An arginine jutting from a helix was the landmark of this site on the GGDEF domain of NbdA, a cyclic di-GMP phosphodiesterase from Pseudomonas aeruginosa. The binder was an antibody Fv. Every structure and binding effect here is a computed prediction, presumably a sensible guess, but never measured.

The target sequence: KGLAVMFLDLDHFKRINDSLGHDSGDQLLKIVSERIRSVLRDSDVVARFAGDEFCVLADLTQDHEAHILSQRLMQKMKEPIALDGRTLVMTASVGVSLYPNDGEQCEELLKNAGLALHQSKACGRNNAQFFSR

The starting antibody: VH: QVQLVQSGAEVKKPGASVKVSCKGSGYTFTDYFMHWVRQAPGQRLEWIGEIFPRSGSTRYNQKFKGRVTLTVDISASTAYMELSSLRSEDTAVYYCARDSGRSDDSLIWGQGTLVTVSS VL: DVVMTQSPLSLPVTPGEPASISCRSSQSLVFSHGYNFLNWYLQKPGQSPQLLIYGASFRASGVPDRFSGSGSGTDFTLKISRVEAEDVGVYYCMQDFETPYTFGQGTKVEIK

Numbering runs sequentially along each chain. Antibody residues are marked VH or VL, and unmarked ones belong to the target.

That arginine, R72, began in salt bridges with VH E50 and VH D99. VH also covered the stretch from S38 to D44, while VL laid aromatic rings along the helix from H64 to M74. Each candidate was compared with the template, meaning the best design so far.

The first candidate paired VH G101→L with VL H33→E and was predicted to bind worse. The glycine in CDR-H3 had only grazed I68, L69 and R72. The antibody now sat differently, with the leucine against V39 and K76 and the CDR-L1 glutamate in a backbone hydrogen bond with Q71.

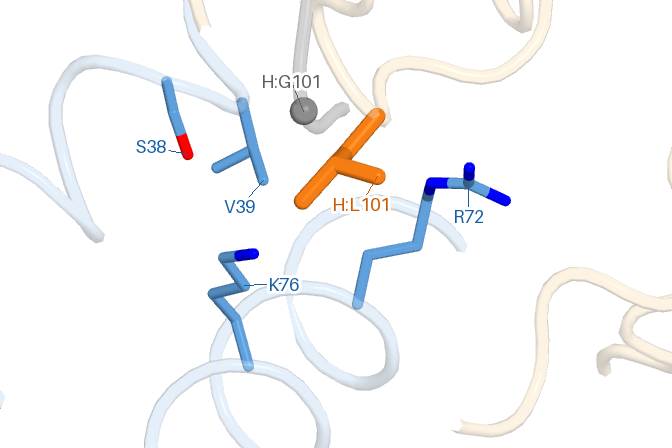
VH G101→L near S38, V39, R72 and K76, with the old binder overlaid on the new pose (old side chain gray, new orange, target blue). Each close-up shows one of several predicted models, with close polar atoms joined by dashes; only those that persist from model to model count as bonds in the text.

Combining VH G101→L, VL H33→E and VL F58→Y left predicted affinity about the same. Here the leucine rested on I68, the glutamate reached Q129, and the CDR-L2 tyrosine lay against H64 as phenylalanine had. New contacts with R41 may have offset the loss of the VH E50 bridge to R72.

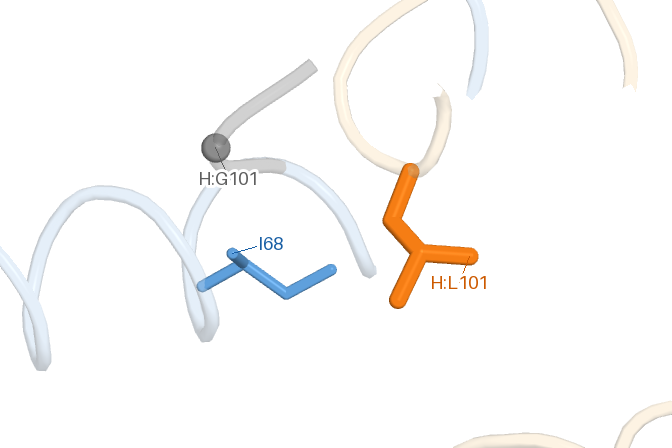
VH G101→L beside I68, with the old binder overlaid on the new pose.

VH F52→Y, VH G101→L and VL F58→Y together made a poorer predicted binder. The new hydroxyl in CDR-H2 bonded to the L40 backbone, the leucine lay against R41, and VL Y58 stayed on H64. However, VH R54 no longer leaned on R41 and D42, and VH E50 lost R72.

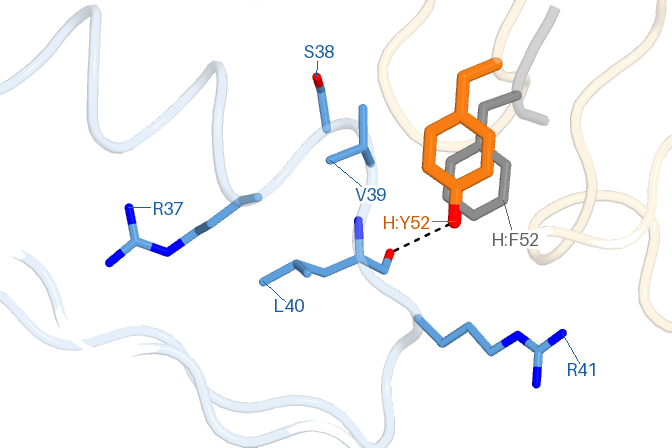
VH F52→Y alongside target residues R37 through R41.

With VH R59→Q and VH R102→Q, predicted affinity decreased sharply. Both arginines had sat near positive target charges, but VH R102 had also bridged to D44 and pressed against R41, E65 and L69. Losing those contacts may have outweighed any relief from repulsion, though the new pose was too uncertain to interpret.

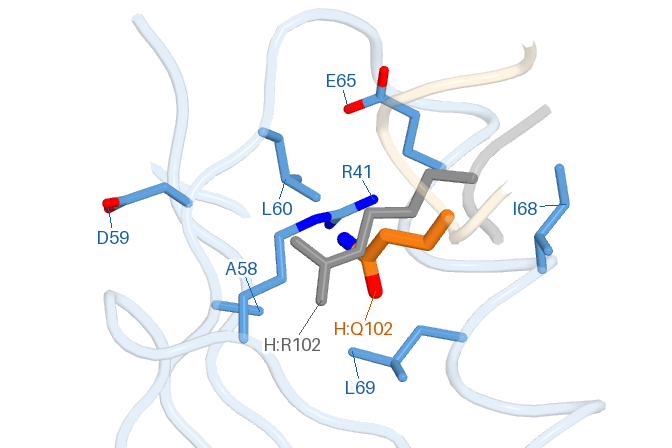
VH R102→Q with R41, L60, E65, L69 and nearby target residues.

A candidate carrying VH F52→Y, VH D104→P and VL F31→S was predicted to bind about as well as the template, still the starting antibody. VL F31 had spanned H67, S70, Q71, M74 and A128, whereas serine hardly reached H67. The proline's new contact with I68 and the tyrosine's bond to the S38 backbone may have compensated.

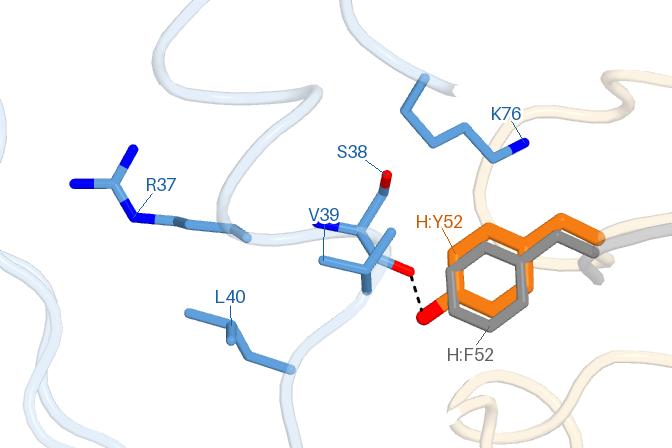
VH F52→Y near R37 through L40 and K76, with the old binder overlaid on the new pose.

VL H33→E with VL F58→Y increased predicted affinity, and this candidate became the template. The mutated residues explained little: the glutamate only brushed H67, and the tyrosine kept the existing H64 contact. Nearby, VL S32 traded a hydrogen bond with the A128 backbone for one with H67, while VH R54 gained one to the R37 backbone.

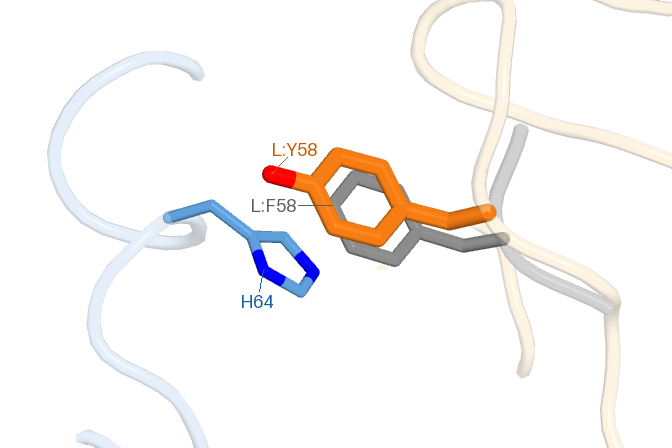
VL F58→Y beside H64.

Predicted affinity was lower after VH R54→Q and VH R102→A. The arginines had formed salt bridges with D42 and D44, respectively. Glutamine still bonded to the D42 backbone and alanine touched T61, but neither could pair with a negative charge, suggesting that this loop's aspartates favored basic partners.

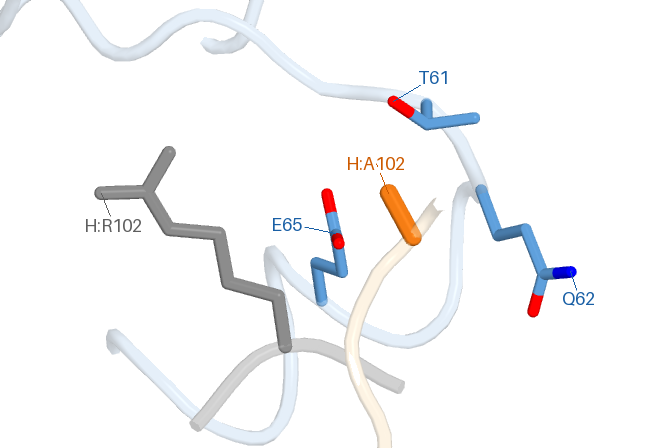
VH R102→A near T61, Q62 and E65, with the old binder overlaid on the new pose.

The trio VH F52→Y, VH S100→K and VL F97→L was predicted to stabilize the complex, and all three were carried forward. Tyrosine kept the ring's contacts with S38, V39 and L40 and added a hydrogen bond to the L40 backbone. The lysine skimmed I68 where serine had skimmed R41, and the leucine preserved a backbone bond to Q71. The hydroxyl was a plausible contributor, but it was never tested alone, and earlier combinations containing it had brought no gain.

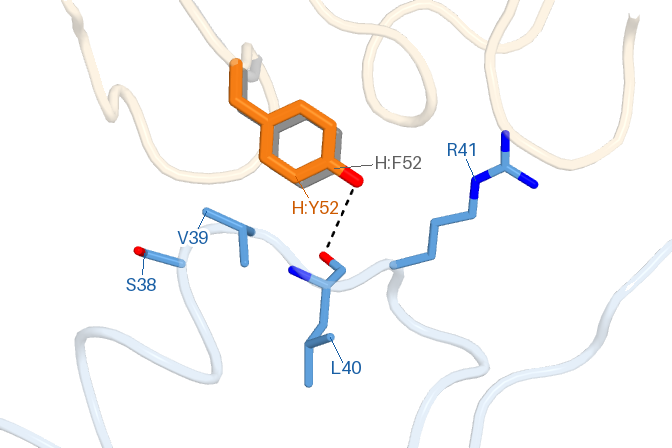
VH F52→Y with S38, V39, L40 and R41.

VL T99→Y, in CDR-L3, made no appreciable difference to predicted affinity and was not kept. Threonine had lacked a steady contact, while tyrosine hydrogen-bonded to R72 and lay against Q75. VH R59 also gained a bridge to E79, but VH R54 lost its bonds to the R37 and L40 backbone, perhaps an even trade.

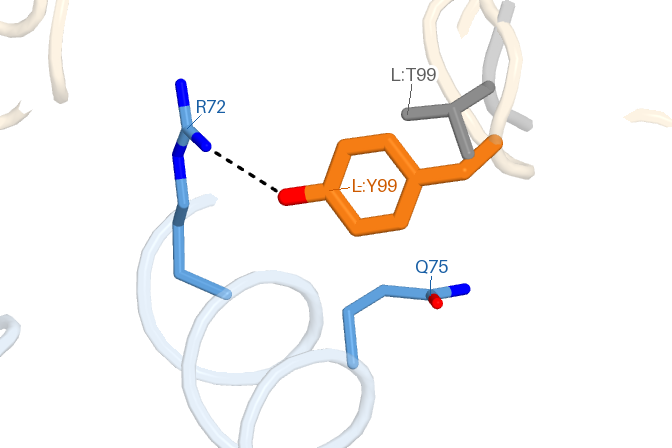
VL T99→Y beside R72 and Q75.

Next came VH S57→Y with VL Y35→D, a far poorer predicted binder. The new VH tyrosine exchanged serine's hydrogen bond to K76 for one to E79 and touched V39 and K76. VL Y35 had covered H64, H67 and I68, but aspartate reached only H64. Replacing a broad ring with a small charge near hydrophobic I68 was a likely cost, though either mutation could have contributed.

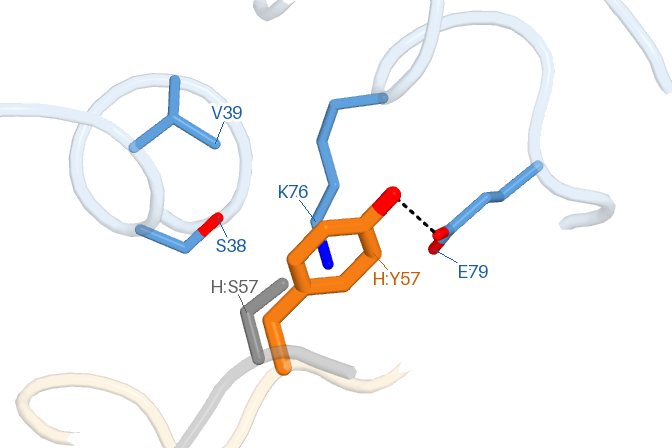
VH S57→Y among S38, V39, K76 and E79.

VH R54→M plus VL Y54→H was predicted to destabilize the complex. Methionine, lacking arginine's charge and hydrogen-bond donors, gave up the D42 salt bridge and the bonds to the R37 and L40 backbone. In the VL framework, histidine still met H64 but without tyrosine's hydrogen bond, so polar contacts suffered on both chains.

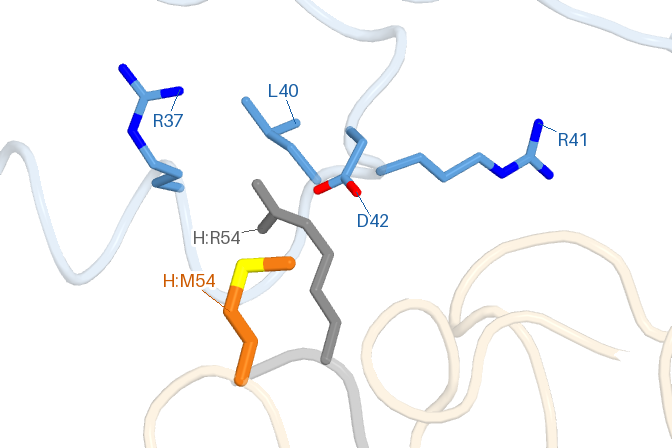
VH R54→M with R37, L40, R41 and D42.

On its own, VH G101→L was predicted to bind better, and it joined the template. Where glycine had scarcely met R41, leucine settled against E65 and I68, apparently filling space along the helix. Its neighbor VH R102 gained backbone hydrogen bonds with R41 and D59, although the VH E50 bridge to R72 disappeared. Context evidently mattered, since the same leucine had earlier seemed to cancel the benefit of VL H33→E and VL F58→Y.

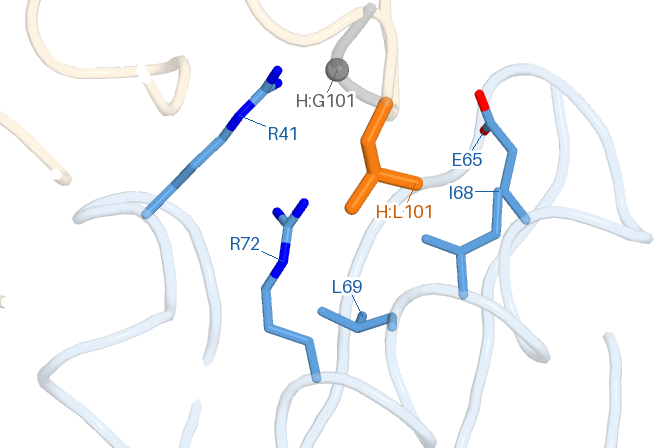
VH G101→L among R41, E65, I68, L69 and R72.

Introducing VH D31→V, VL Y35→H and VL L97→S left predicted affinity much lower. In CDR-H1, valine lost the aspartate's hold on R41. Histidine kept only I68 from the tyrosine's patch, and serine's backbone bonded to Q75 instead of Q71. The antibody shifted, drawing VH F33 off V39 and R72, so the damage could not be traced to one mutation.

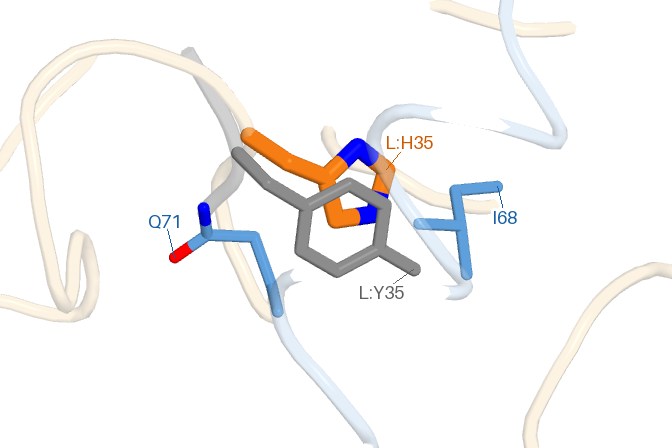
VL Y35→H near I68 and Q71, with the old binder overlaid on the new pose.

The candidate with VH D31→Q, VL F31→L and VL E98→Q was predicted to bind worse. VH Q31 engaged D42 rather than R41. The leucine kept M74 but left S70, Q71 and A128 for Q75 and K78, while VL Q98 brushed Q75 from a previously idle position. Again the pose slid, and VH F33 and VH Y52 both lost V39.

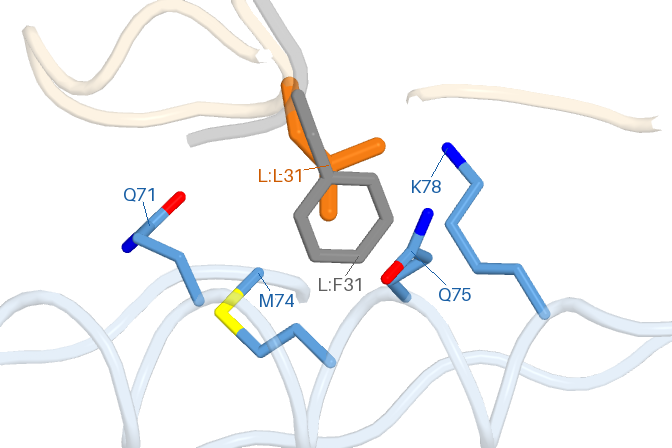
VL F31→L near Q71, M74, Q75 and K78, with the old binder overlaid on the new pose.

The best design of the series therefore carried VH F52→Y, VH S100→K, VH G101→L, VL H33→E, VL F58→Y and VL F97→L. It was predicted to bind far better than the start, with a confidently modelled interface.

Its sequence: VH: QVQLVQSGAEVKKPGASVKVSCKGSGYTFTDYFMHWVRQAPGQRLEWIGEIYPRSGSTRYNQKFKGRVTLTVDISASTAYMELSSLRSEDTAVYYCARDKLRSDDSLIWGQGTLVTVSS VL: DVVMTQSPLSLPVTPGEPASISCRSSQSLVFSEGYNFLNWYLQKPGQSPQLLIYGASYRASGVPDRFSGSGSGTDFTLKISRVEAEDVGVYYCMQDLETPYTFGQGTKVEIK

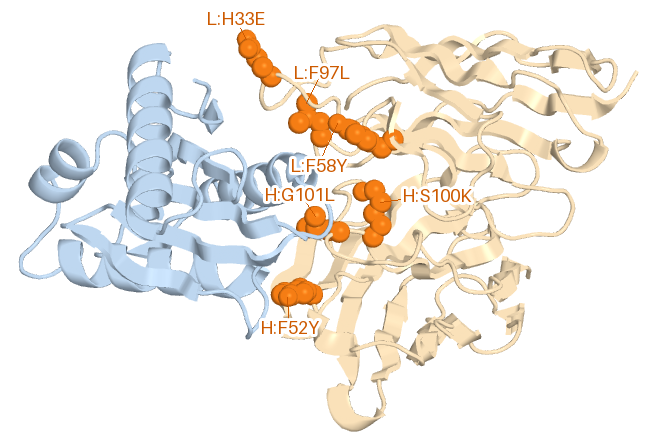
The whole final complex, with the target pale blue, the binder pale orange and side chains that differ from the start as orange spheres.

What did this target want? Around its R41 loop, the predictions favored arginines at VH 54 and VH 102 to pair with D42 and D44, supported by VH D31 against R41 and VH Y52 bonding to the loop's backbone. R72 was held by an acid, VH D99, and a ring, VH F33, while its bridge to VH E50 appeared dispensable. Along the helix, the favored design placed aromatics at VL 31, 35, 37, 54 and 58, although serine at VL 31 was tolerated in one combination. Leucine at VH 101 helped once the other retained mutations were in place.

The predictions argued against neutralizing the loop-facing arginines, even with R41 close by, against replacing VL Y35 with a smaller polar residue, and against combinations that slid the antibody out of position. Those warnings came from grouped mutations, so individual blame remained uncertain. New contacts out toward Q75 and E79 brought no predicted gain when established ones were lost along the way.